# An antibody Fv against bacterial dTMP kinase

The target is a bacterial dTMP kinase: MSSKLCPKIILEGTRLTLKTEIAFALNEHPRIVGPRRYQYHSPVISAEWCAFTNYPWGRGLINFEPQEEELAMETYRTWARLFELLKYYSWIIDRFHISTVAYQLQAHGRRYDFRWLEERLMPLGFHVVFCTRKPESFARAREERIKVSGKPSQYDNVDVFVNEQELVRSLVGGSLLPHMELDISDSNVPKAVERIADWLESVGGLYAQY

The starting Fv, numbered sequentially along each chain, is: VH: QVQLQESGPGLVAPSQSLSITCTVSGFSLTNYFFNWVRQPPGKGLEWLGMIITKVLPFYNSALKSRLSISKDNSKSQVFLKMNSLHTDDTARYYCARDDYDEMDYWGQGTTLTVSS VL: DIVLTQSPASLSASVGETVTITCRASGNIGKSVAWYQQKQGKSPQLLVYYADKLADGVPSRFSGSGSGTQYSLKINSLQPDDFGSYYCQHNYNVDDTFGGGTKLEIK

In silico complex, binder last:
């Protein structure tokens, strides 16, 4: 194969679904970034998206307040433009517009429309990987996270994650972008990355077609 | 093919409760939001509420104290309950699928008459 | 709560005329407006979403426009089949309220 690896991957899912671990593993995997000796490194866009304030746990692209709406939409337009200019570049994005829709709906009752964004991303070959867990798996993942968390009370109610996952599943199902659901209940990140690569290969998402 | 079908009691006495079921087919219930809309005879459309997940309903604020919307994903059904019925609640009741952007498929509706 | 004020409440026009129905929101709704047509005895049908995008199968003589707080549905070259009621609706948030409706009668 002489074509350049050029996958463009958006990871979506609730907390406790190992998206960040999967993003880093993708960015080191030969089927995604090429052989280690000759690899072309893909940038990993931060999972936090806390760029609108100059302090930790601040606001950003996903969790902005209503007065920051225009800044968030300008940021999305700017990213879309950058992706169009750098169309042969690989991208691994830890949460994007689907996470914004889910957050803004739950936090503010606001129904943002990102069809315009998906219409721009679709011809560029963006693919969505929706990371999920079985309900019982959330309880176990919570127990492990509580042991190392500085804020264990944030995991008090597993049903919050199960119901948020249903919301995100509905939003992913309505996406114009090609998407897969990835069950990470076994917490096996290497296997998850192989499944992502297998899927991308099967749908033509690994290489540019321009 | 996408279908939504409402079924309800047809005639109910004042002060009693309404229960209407929307049965869906041709698509997965978990991929969409669902709205309830009613239309009194000769009048306009009134949004009653929606359900996003089994624990995330939203209601018309004027009717909130009397409404309950729920769903059962395994039965492909969405439910509307309304308590303390008045004759003013006489209307045709619709369920509508919502793909996040718009109500793209509507049932044919079911008529409820509230009368002694 | 966002309130939609739709005007006129009723409208008579002849076949071939162009009509415009307006919908005013009590606050900025960011083009999150849909228009529905309801023919007598039938369920509502979607015509326009996101203020100006036609739903599949809708004739191009229908068009939507607007932004902010002011929105319009325009019907060019009225046909006999366009008789019925028209409703605007917002989906800016989870309070999916309808306008009061416009009854379009063909002279």

Every structure and every effect on binding described here is computed, not measured.

## CDR-H1 and the VL loops

The first mutant changes S to W at position 32 of VL, a CDR-L1 serine with no steady target contact. The predicted verdict is an impaired binder, so the starting design remains the reference, the best so far. The complex cannot be modelled reliably, which leaves the cause open.

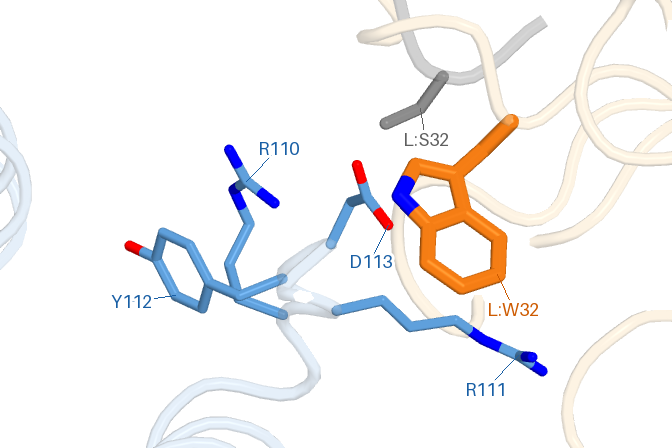
S to W at VL position 32 near target R110 to D113, with the old side chain gray, the new one orange and target residues blue. The close-ups each come from a single predicted structure, whose polar contacts are dashed; the description keeps to bonds found in a majority of the models.

Next, F to Y at position 33 of VH comes with D to N at position 96 of VL. F33 lies against target L105 and L167, and D96 forms a salt bridge with target R111. Predicted affinity turns out far lower, and both are dropped. A hydroxyl among leucines or the lost charge could be responsible, but the pose is too uncertain to tell.

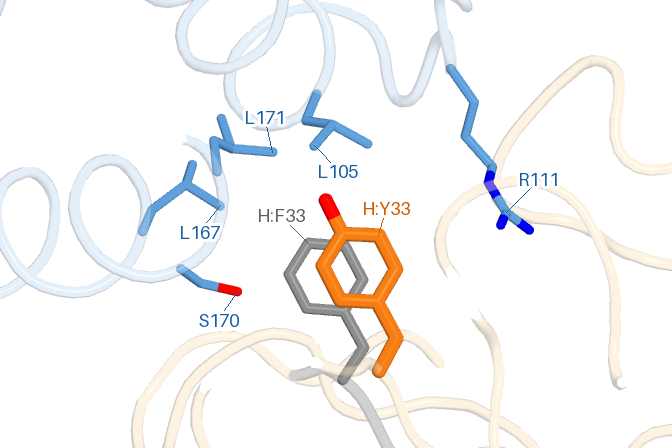
F to Y at VH position 33, with target L105, R111, L167, S170 and L171.

Also in CDR-H1 is N to S at position 31 of VH, where the asparagine makes a backbone hydrogen bond to target S170. The prediction is enhanced binding, and this becomes the reference. The serine only grazes S170, but VH T30 now meets target E166 and VH L56 meets target Q106. Perhaps the smaller residue lets the loops settle differently.

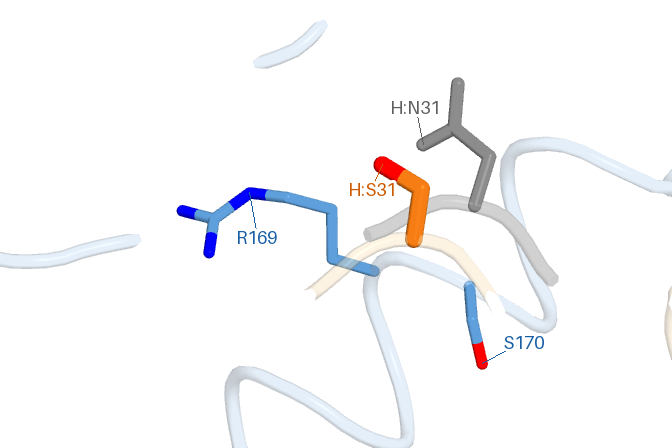
N to S at VH position 31, beside target R169 and S170.

In CDR-L3, N to S at position 91 of VL replaces a residue that just brushes target R111. Predicted binding stays about where it was, and the asparagine is kept. Serine makes the same marginal contact, so little seems to be at stake.

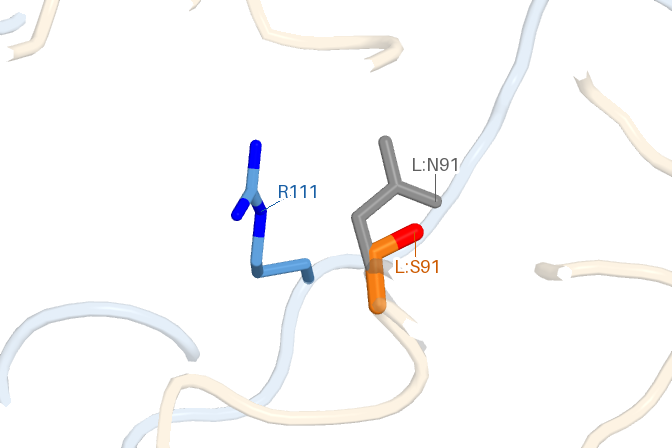
N to S at VL position 91, beside target R111.

## The target loop around R111

The next mutant combines D to Y at position 101 of VH with S to W at position 32 of VL. D101, in CDR-H3, forms a salt bridge with target R115 but sits near the like charge of target D113; S32 still has no steady partner. Predicted affinity is higher than the reference's, and both mutations carry forward.

Y101 lies against D113 and hydrogen-bonds to it, while W32 covers target R111, Y112 and D113. VL N91 gains a backbone hydrogen bond to R111, though VH I52 loses target L167. Relief of charge repulsion and added aromatic surface plausibly help. Tryptophan alone fared worse earlier, so it may depend on its context, but Y101 is not tested alone and the credit belongs to the pair.

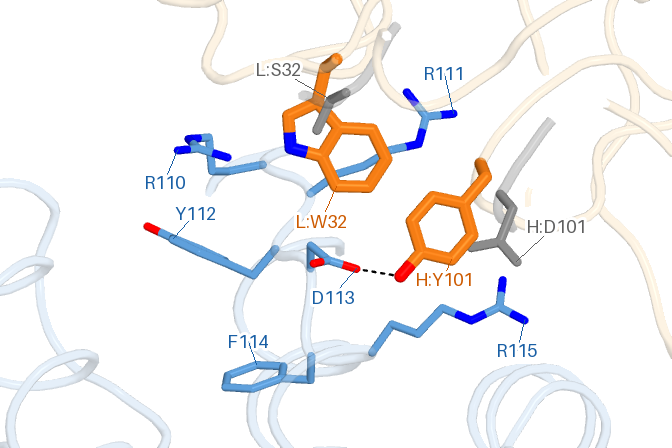
D to Y at VH position 101 and S to W at VL position 32, with target R110 to R115.

N to E at position 93 of VL alters a CDR-L3 residue with a backbone hydrogen bond to target R111. Predicted affinity is roughly conserved, and the reference stands. The glutamate trades that bond for contact with target R110 without forming a salt bridge, apparently an even exchange.

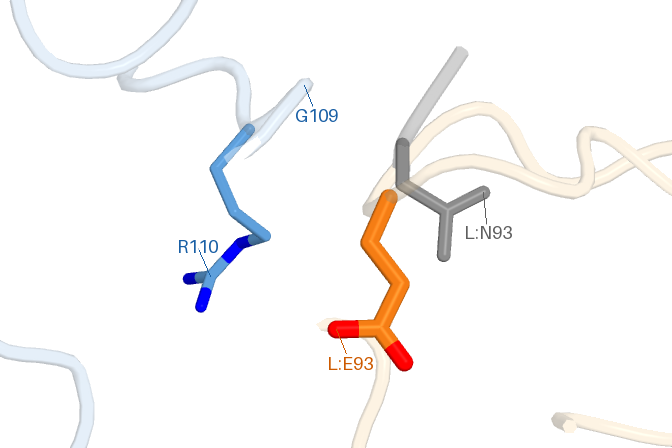
N to E at VL position 93, near target G109 and R110.

Then comes Y to N at position 100 of VH. This CDR-H3 tyrosine nestles against target V101, L105, R111 and Y112, with backbone-mediated hydrogen bonds to the last two. The modelled verdict is a badly impaired binder, so tyrosine stays. Asparagine touches only target L171, and VH Y101 loses its hydrogen bond to D113. A short amide probably cannot fill the ring's space, and a new salt bridge from VH E102 to target R115 does not compensate.

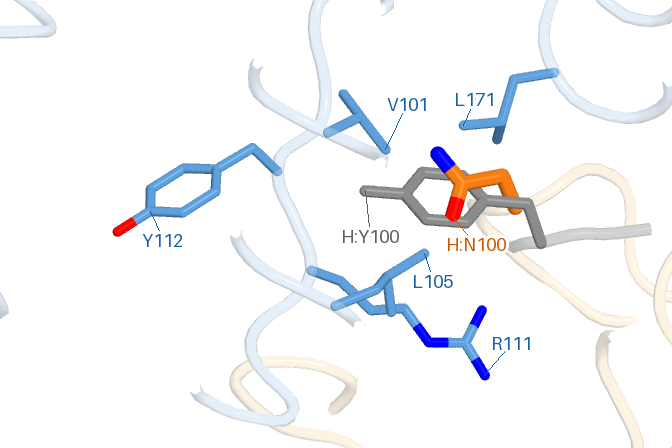
Y to N at VH position 100, among target V101, L105, R111, Y112 and L171.

## CDR-H2 and the tip of CDR-H3

V to R at position 55 of VH replaces a CDR-H2 valine resting on target N163. Computed affinity turns out higher, giving a new reference. Arginine keeps N163, reaches target V160 and forms a salt bridge with target D159, as neighbouring VH K54 now does too. A long, positive side chain seems well suited to this acidic stretch.

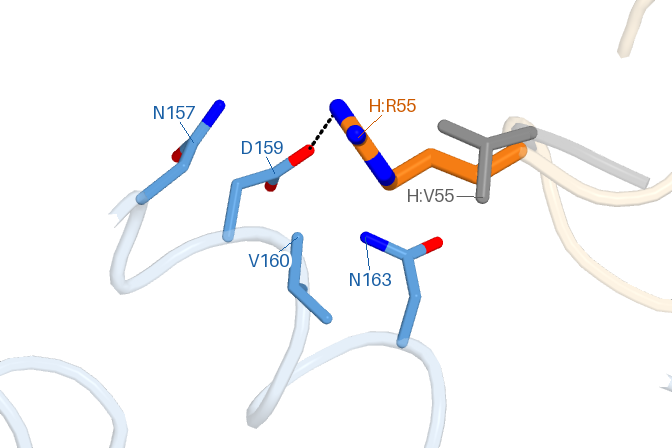
V to R at VH position 55, with target N157, D159, V160 and N163.

R to G at position 55 of VH replaces that arginine, the partner of target D159, V160 and N163. The prediction is sharply reduced binding, and arginine is retained. Glycine makes no steady contact, and VH T53 shifts from target N163, E166 and L167 to S170. Both valine and arginine reach the target, so having a side chain here appears to matter; glycine may also loosen the loop.

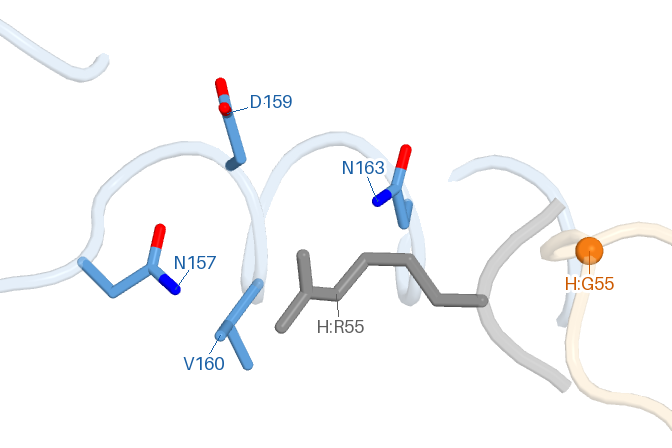
R to G at VH position 55, with target N157, D159, V160 and N163.

Another mutant pairs I to L at position 52 with Y to N at position 100, both in VH. I52 contacts target L105 and L167, and Y100 fills its site between target V101, L105, R111, Y112 and L171. Predicted binding goes down steeply, and neither is kept. Leucine preserves the isoleucine's contacts, while asparagine holds a backbone bond to R111 but lies against target L171 and G174. Losing the tyrosine was costly by itself, so it is the likely cause, and the leucine's effect is unresolved.

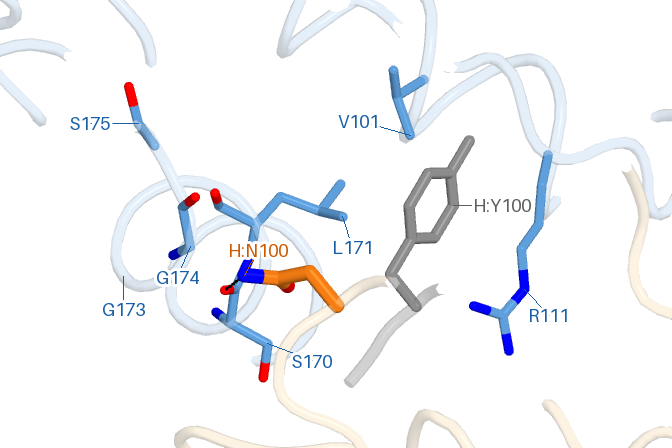
Y to N at VH position 100, with target V101, R111, L171 and G174.

## The partners of target R110 and R111

D to E at position 98 of VH comes with Y to D at position 92 of VL. D98, in CDR-H3, forms a salt bridge with target R111. Y92, in CDR-L3, lies along target R110, hydrogen-bonds to it and pairs backbone to backbone with R111. Predicted affinity is far below the reference's, and both are discarded. No reliable pose emerges, so a longer acid and a missing ring cannot be told apart as causes.

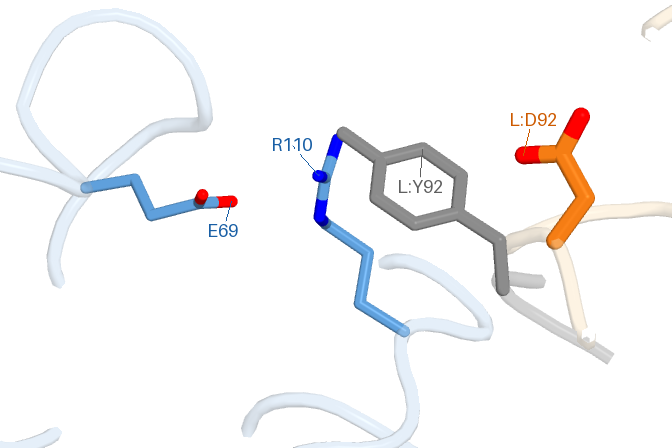
Y to D at VL position 92, with target E69 and R110.

D to S at position 96 of VL replaces the other acid paired with target R111. Predicted affinity is about conserved, and the reference is unchanged. Serine has no steady contact, so this salt bridge looks dispensable, perhaps because VH D98 also serves R111. That casts suspicion on VH Y33 in the earlier double mutant, without isolating it.

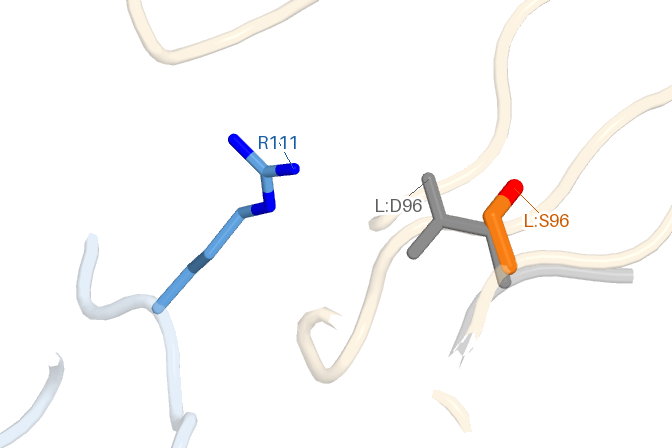
D to S at VL position 96, beside target R111.

## CDR-H2 and the target helices

K to S at position 54 of VH changes a lysine that touches target N163 and forms a salt bridge with target D159. The predicted verdict is an improved binder, which becomes the reference. Serine hydrogen-bonds to target Q106 and lies against N163 and L167. VH T53 moves to hydrogen-bond with target S170, and VH M50 meets target R111. A small polar residue seems to let the loop reseat, outweighing the lost charge.

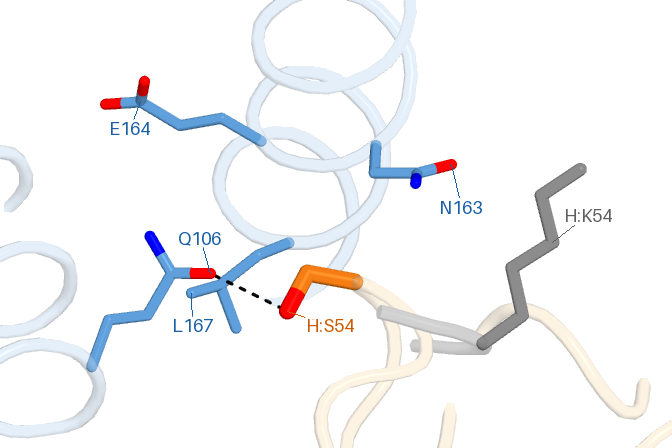
K to S at VH position 54, with the old binder laid onto the new pose, near target Q106, N163, E164 and L167.

I to Y at position 52 of VH replaces the isoleucine lying on target L105 and L167. Predicted affinity turns out far lower, and isoleucine stays. Tyrosine touches the same leucines, but the hydrogen bonds from VH T53 to S170 and VH S54 to Q106 disappear. The larger ring probably displaces the loop.

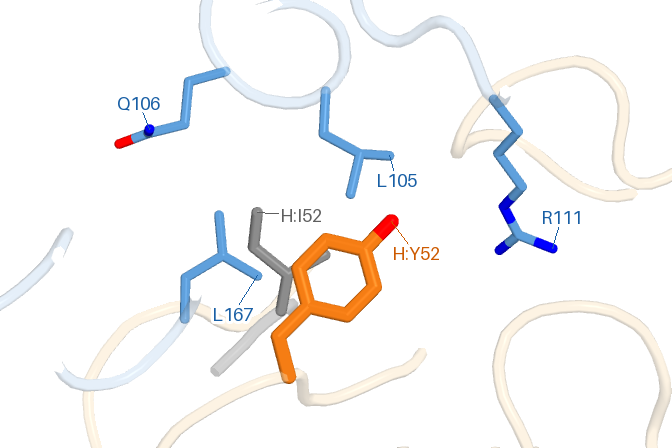
I to Y at VH position 52, with target L105, Q106, R111 and L167.

## The interface as a whole

The best design carries S31, S54, R55 and Y101 in VH and W32 in VL. It is predicted to bind far better than the start, with a confidently modelled interface.

Its sequence is: VH: QVQLQESGPGLVAPSQSLSITCTVSGFSLTSYFFNWVRQPPGKGLEWLGMIITSRLPFYNSALKSRLSISKDNSKSQVFLKMNSLHTDDTARYYCARDDYYEMDYWGQGTTLTVSS VL: DIVLTQSPASLSASVGETVTITCRASGNIGKWVAWYQQKQGKSPQLLVYYADKLADGVPSRFSGSGSGTQYSLKINSLQPDDFGSYYCQHNYNVDDTFGGGTKLEIK

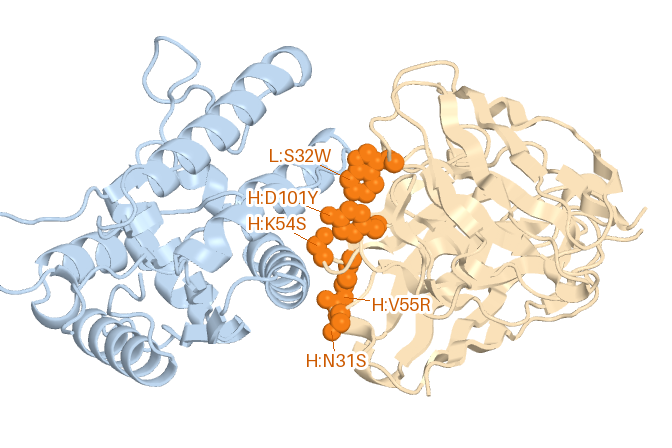
The whole final complex, with the target pale blue, the binder pale orange and side chains that differ from the start as orange spheres.

Along the target loop from G109 to D113, the predictions favor aromatic residues: tyrosine at VH 100 above all, and VH Y101 together with VL W32. VL Y92 and VH D98 are worth keeping, though they are only tested jointly. VL 91, 93 and 96 tolerate the single mutations tried.

On the helices, the predictions favor hydrophobic VH F33 and I52 against target L105 and L167, small serines at VH 31 and 54, and arginine at VH 55. That arginine ends up paired with target N163 and E166 instead of D159, so its reach and charge may matter more than any one partner. They disfavor a short amide at VH 100, glycine at VH 55 and a bulky ring at VH 52.